The target was a DUF4145 domain-containing protein from Gammaproteobacteria. Its site was a largely helical, hydrophobic surface bordered by charged residues, against which a 71-residue minibinder laid two helices.

Target sequence: MAVYFFFFYSLGSELQLKTYSVIEHALRIKANRQDLMLRQLLVLANHKNWLKDSGFRHIEEPDSENSYCASLVKTLPQLRNESAHGVPPLVWDCIGHIEKCADLVNQLFPRPRKAH

Starting binder: SSELKALLERLKDAFERYNEAIENFEEYVEEIEDDDDEEEVEAARKLLRILEEIHEIFSIFIGMAEAAADD

Here is the predicted structure of the unmutated complex.
Amino acid sequence: MAVYFFFFYSLGSELQLKTYSVIEHALRIKANRQDLMLRQLLVLANHKNWLKDSGFRHIEEPDSENSYCASLVKTLPQLRNESAHGVPPLVWDCIGHIEKCADLVNQLFPRPRKAH
Amino acid sequence: SSELKALLERLKDAFERYNEAIENFEEYVEEIEDDDDEEEVEAARKLLRILEEIHEIFSIFIGMAEAAADD
């Protein structure tokens, strides 16, 4: 266990930073706006209701008012900036970021079933 | 250990959900590739590349966790 702990830090840090890049680029594509910053994109996503708390499986108590999605406007840009300054993640934080990315992309680009 | 096995199960579940998201997004890229908006297509291909980079890192995490679980 402890032997692998050191190697997880560098991979985890890179992975976490890439998850913020995924979120920002996915929102830019959905908005068709390459000129907007992350906070502006999140405000727009909330206004357009592209994201729902119920679409994020890591949220145990989804709120019908989408309080988690609304909170992202402030928390995601702040977390991205803190990660860019080299704060190492815990393994569980990395897993949560991956789950968040998967659920966000699936909500922004839903696929209809091929069989009607 | 049971704690390490729980971590491995959580990692595998997250990896499966992440792969589904990649597959869905690949289909989106294919859907828009015939679009005249080359800037949009380029942006979507860039995102797909980032998603694939994360996939590579994540598979390393799973491989390391599997190796640790066998000890």

All structures and changes in binding were computed, and none was measured. Each trial mutated the best design so far, termed the baseline.

Trial 1 made E27D in the binder's first helix, where Glu27 formed a salt bridge with target Arg111. Predicted affinity was about the same, and the baseline stood. The shorter aspartate hardly reached Arg111, suggesting that this bridge contributed little.

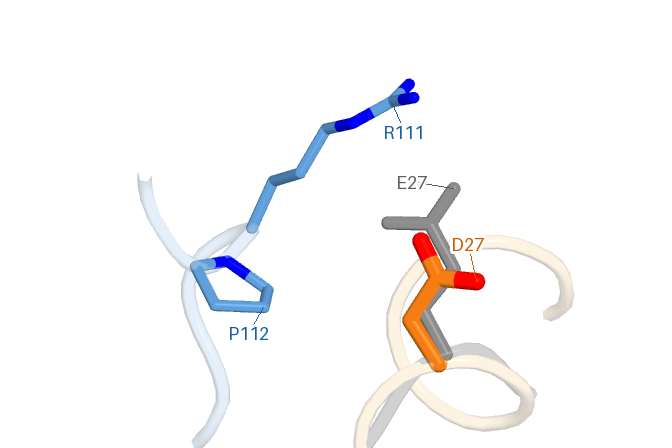
E27D near target Arg111 and Pro112, with the old side chain gray, the new one orange and target residues blue. In every panel, a dashed line is a polar contact in that particular model; the text follows the consensus of the predictions, so the two can differ.

Trial 2 combined R17W and F61M. Binder Arg17 paired with target Glu99 and Asp103 but lay against the like-charged Arg57; Phe61, in the second helix, contacted target Phe8, Leu11, Gly12 and Leu15. Tighter binding was computed, and both mutations entered the baseline. Trp17 rested on target Arg57, His58 and Glu99, binder Glu20 gained a salt bridge to Arg57, and Met61 kept the phenylalanine's partners. Relief of charge repulsion or a more adaptable fit at position 61 may have helped, but the two were not separated.

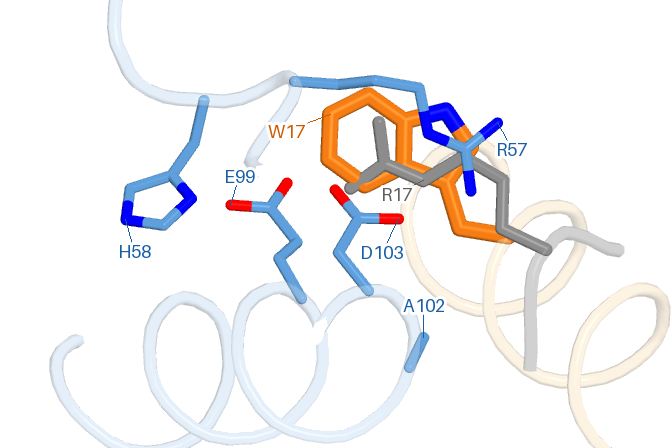
R17W with target Arg57, His58, Glu99 and Asp103.

Trial 3 paired A21F with E27Q. Binder Ala21 sat against target Ala102, and Glu27 bridged to target Arg111. The prediction was a setback, and neither was kept. Phe21 additionally reached target Val105 and Asn106, Gln27 only grazed the Arg111 loop, and binder Arg10 and Glu20 lost their salt bridges. The bulky ring may have shifted the first helix, although it was not tested alone.

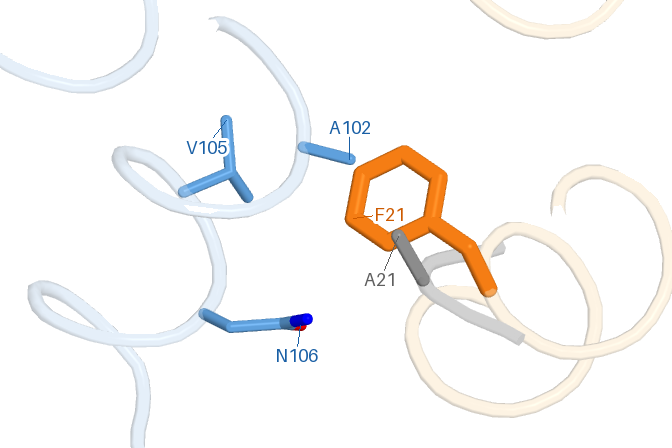
A21F with target Ala102, Val105 and Asn106.

Trial 4 combined E27Q with M61R, replacing the partner of target Arg111 and the methionine lying on target Phe8, Leu11, Gly12 and Leu15. Introducing them brought a large decline in predicted binding, and both were discarded. Gln27 touched target Pro112, while Arg61 retained only Leu11. A charge in this hydrophobic patch was the likelier cause, since burying it would strip away its water.

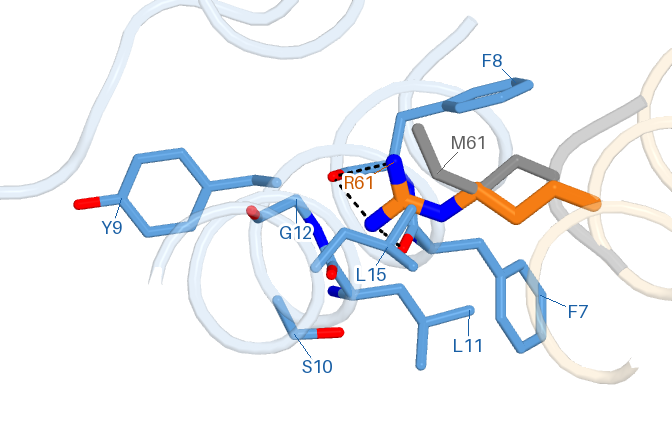
M61R with target Phe8, Leu11, Gly12 and Leu15.

Trial 5 made E53Q and A67V in the second helix. Glu53 formed a salt bridge with target Lys18, and Ala67 just brushed target Tyr4. Modelled affinity stayed near that of the baseline, which was retained. Gln53 hydrogen-bonded to Lys18, plausibly compensating for the lost ion pair, while Val67 remained at the margin of the interface.

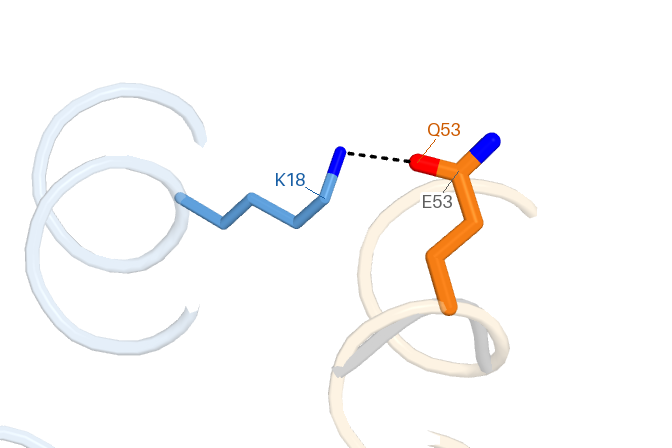
E53Q with target Lys18.

Trial 6 introduced A44Y and I57F on the same helix. Ala44 scarcely met target Ile29, whereas Ile57 lay among target Leu11, Glu14, Leu15 and Lys18. Much weaker binding was computed, and the pair was dropped. Tyr44 reached target Ile29 and Phe109, Phe57 lost Leu11, and the contacts of binder Ile50 and Ile54 changed. Either ring may have been too large for the helix to seat as before.

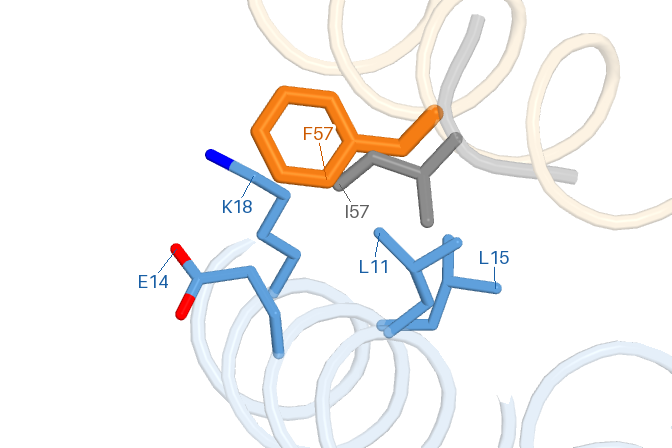
I57F with target Leu11, Glu14, Leu15 and Lys18.

Trial 7 combined R10M and M61L. Binder Arg10 lay on target Ile95 and paired with Glu99, while Met61 occupied the patch around target Gly12. This was a large predicted setback, and the baseline stood. Met10 kept Ile95 without the salt bridge, Leu61 lost Gly12 and Leu15, and binder Met64 lost target Tyr4 and Phe8. The missing charge, a poorer fit of branched leucine, or both could have been responsible.

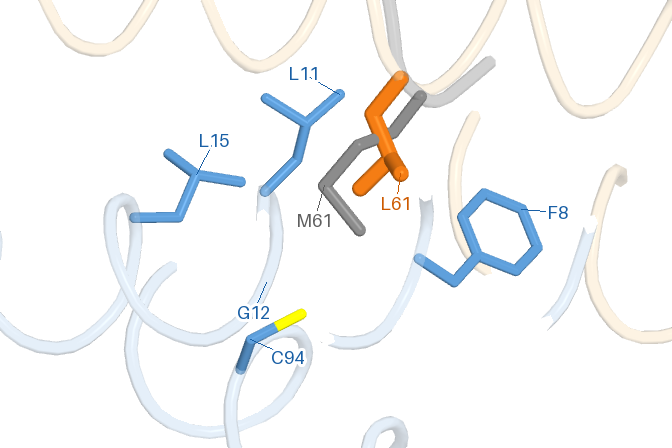
M61L with target Phe8, Leu11, Gly12 and Leu15.

Trial 8 made L11A in the first helix, where the binder's Leu11 contacted target Phe8 and Ile95. The mutation improved predicted binding and joined the baseline. Ala11 kept only Ile95, but new contacts included binder Ala14 with target Ile98 and binder Tyr18 with target Ala102. The smaller side chain probably let the helix settle more favorably against the target.

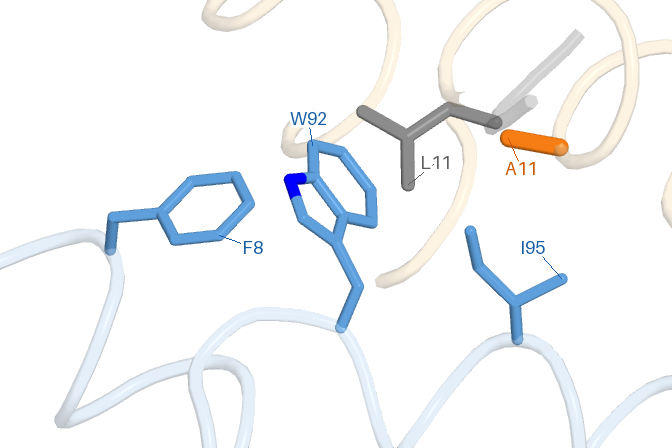
L11A with target Phe8, Trp92 and Ile95.

Trial 9 paired L7M with M64T. Binder Leu7 touched target Trp92, and Met64 lay across target Tyr4, Phe7 and Phe8. Expected affinity was essentially retained, and neither mutation was adopted. Met7 added target Val91, while Thr64 lost Phe8. Either both effects were small or they offset each other.

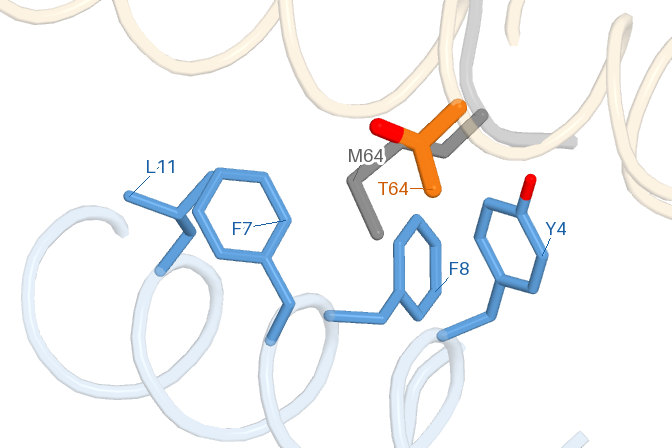
M64T with target Tyr4, Phe7 and Phe8.

Trial 10 made A65L late in the second helix, where Ala65 contacted target Trp92. Computed binding was practically unaltered, as was the baseline. Leu65 lay on target Phe8 instead, apparently exchanging one hydrophobic contact for another of similar worth.

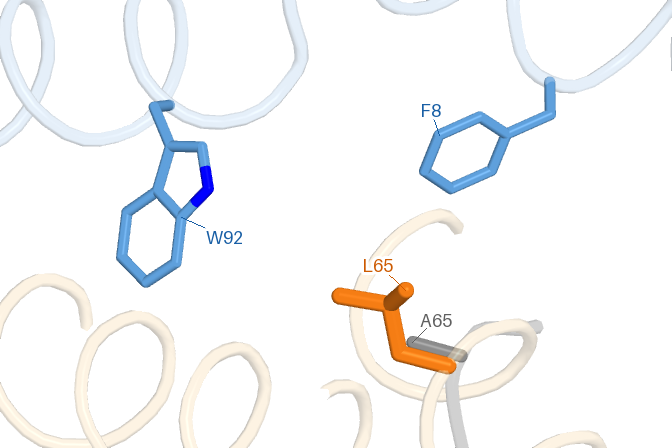
A65L with target Phe8 and Trp92.

Trial 11 combined A6K and L7M. Binder Ala6 had no persistent contact with the target, and Leu7 rested on target Trp92. The change was predicted to be neutral and was not carried forward. Lys6 likewise found no lasting partner and Met7 stayed on Trp92, consistent with a largely undisturbed interface.

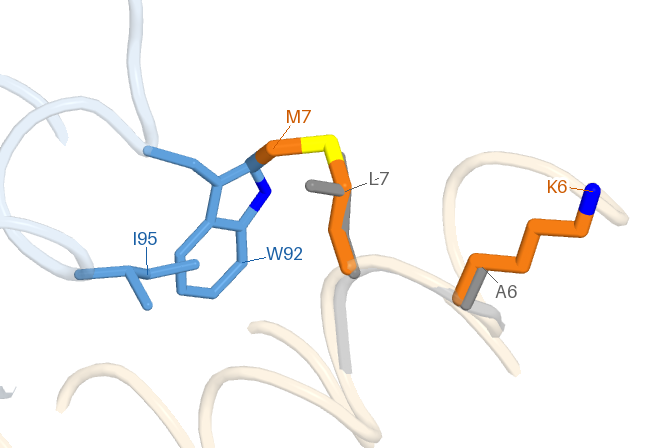
L7M and A6K with target Trp92 and Ile95.

Trial 12 applied L7M alone to the leucine beside target Trp92. It produced no appreciable shift in modelled binding, and the baseline kept leucine. Met7 held the same contact, suggesting that either nonpolar side chain could cover this ring.

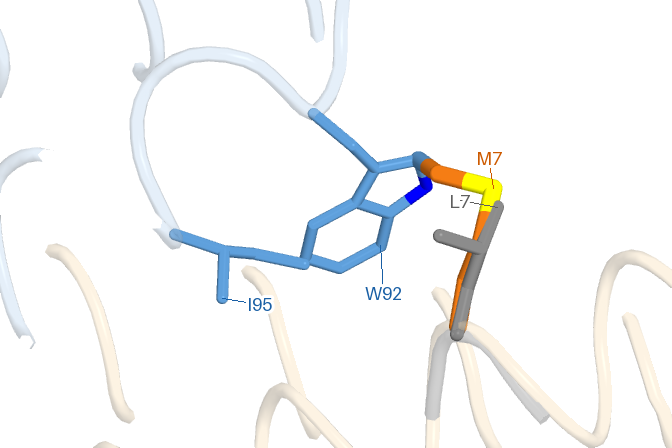
L7M with target Trp92 and Ile95.

Trial 13 introduced A14W and W17Y. Binder Ala14 faced target Ile98 and Glu99, and Trp17 lay on target Arg57, His58 and Glu99. Predicted affinity diminished, and both were set aside. Trp14 contacted target Ile95 and Gly96 and hydrogen-bonded to Glu99; Tyr17 hydrogen-bonded to target Asp103 but left His58. Binder Arg10 and Ala11 lost Ile95, and the bridge from Arg10 to Glu99 broke. Trp14 may have displaced its neighbors, though removing Trp17 could also have mattered.

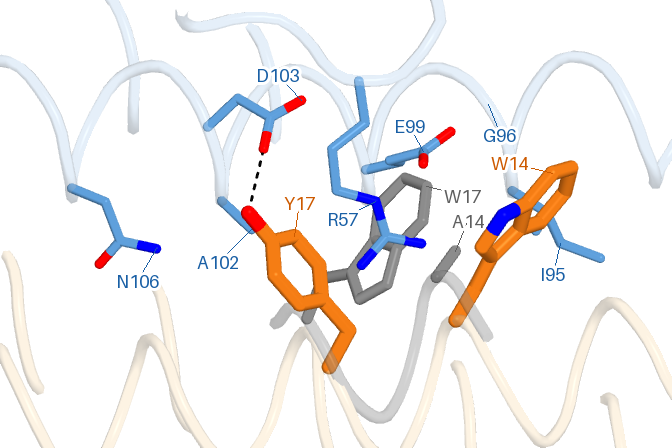
W17Y and A14W with target Arg57, Ile95, Glu99 and Asp103.

Trial 14 made I54T midway along the second helix, where Ile54 contacted target Leu15, Lys18 and Thr19. Binding was computed to be about the same, and the baseline remained. Thr54 kept only Leu15, but gains elsewhere, including a hydrogen bond from binder Lys46 to target His25, may have compensated.

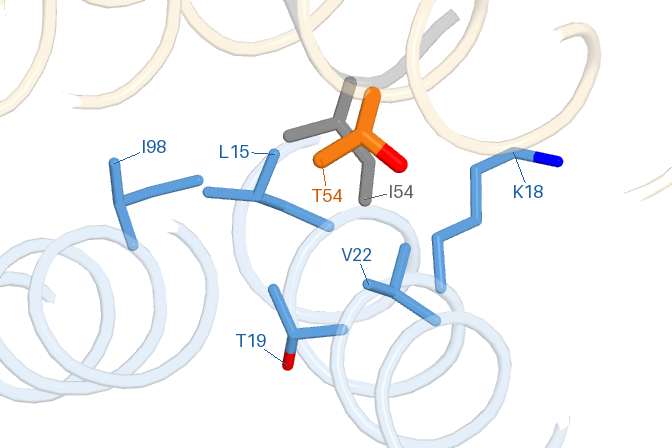
I54T with target Leu15, Lys18 and Thr19.

Trial 15 tested M64T alone, replacing the methionine on target Tyr4, Phe7 and Phe8. The prediction was neutral, and methionine was kept. Thr64 made no sustained target contact, so the packing at this position appeared dispensable; the contacts did not explain why.

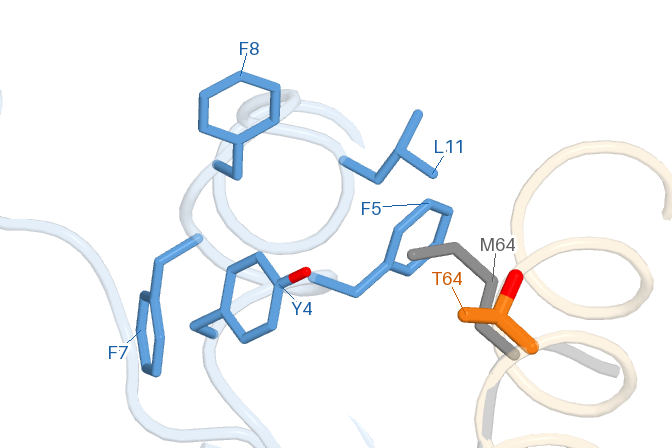
M64T with target Tyr4, Phe7 and Phe8.

Trial 16 made Y18F in the first helix, where Tyr18 lay against target Ile98 and Ala102. Removing the hydroxyl brought no clear shift in predicted binding, and the mutation was not adopted. Phe18 kept both partners, implying that the ring supplied the packing.

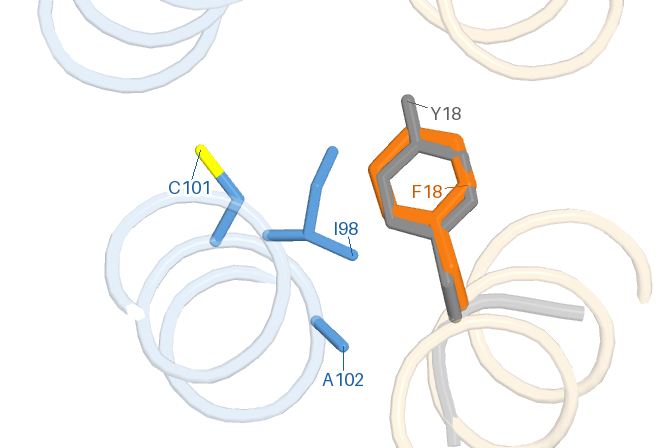
Y18F with target Ile98, Cys101 and Ala102.

The best design was the baseline from trial 8, carrying L11A, R17W and F61M. Its predicted binding was far better than that of the starting design.

Final binder: SSELKALLERAKDAFEWYNEAIENFEEYVEEIEDDDDEEEVEAARKLLRILEEIHEIFSIMIGMAEAAADD

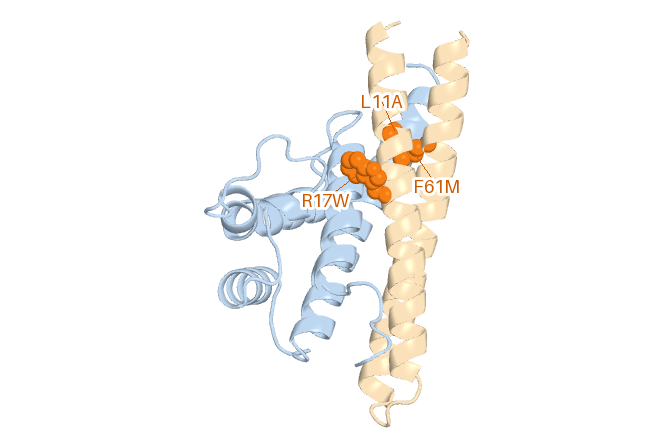
The final complex, with the target pale blue, the binder pale orange and side chains that differ from the start as orange spheres.

Overall, the predictions favored two helices with nonpolar faces closely matched to the site. On the first, they favored alanine at position 11 against target Ile95, and an aromatic ring at 18 served with or without a hydroxyl. From paired mutations, and so less certainly, they favored small residues at 14 and 21, tryptophan at 17 beside target Arg57 and His58, and Arg10 opposite target Glu99. On the second helix, paired mutations likewise pointed to isoleucine at 57 and flexible, uncharged methionine at 61, both on target Leu11. Binder Phe25 and Tyr28 on target Phe109, and binder Leu47, Ile50 and Leu51 on target Val22, extended the modelled interface but were never varied.

Binder positions 6, 7, 27, 53, 54, 64, 65 and 67 each accepted a substitution without clear predicted gain or loss. The features to avoid, each seen only alongside another mutation, were arginine or leucine at 61, loss of the charge at 10, and large rings at 14, 21, 44 or 57, where any added contacts came with the loss of existing ones.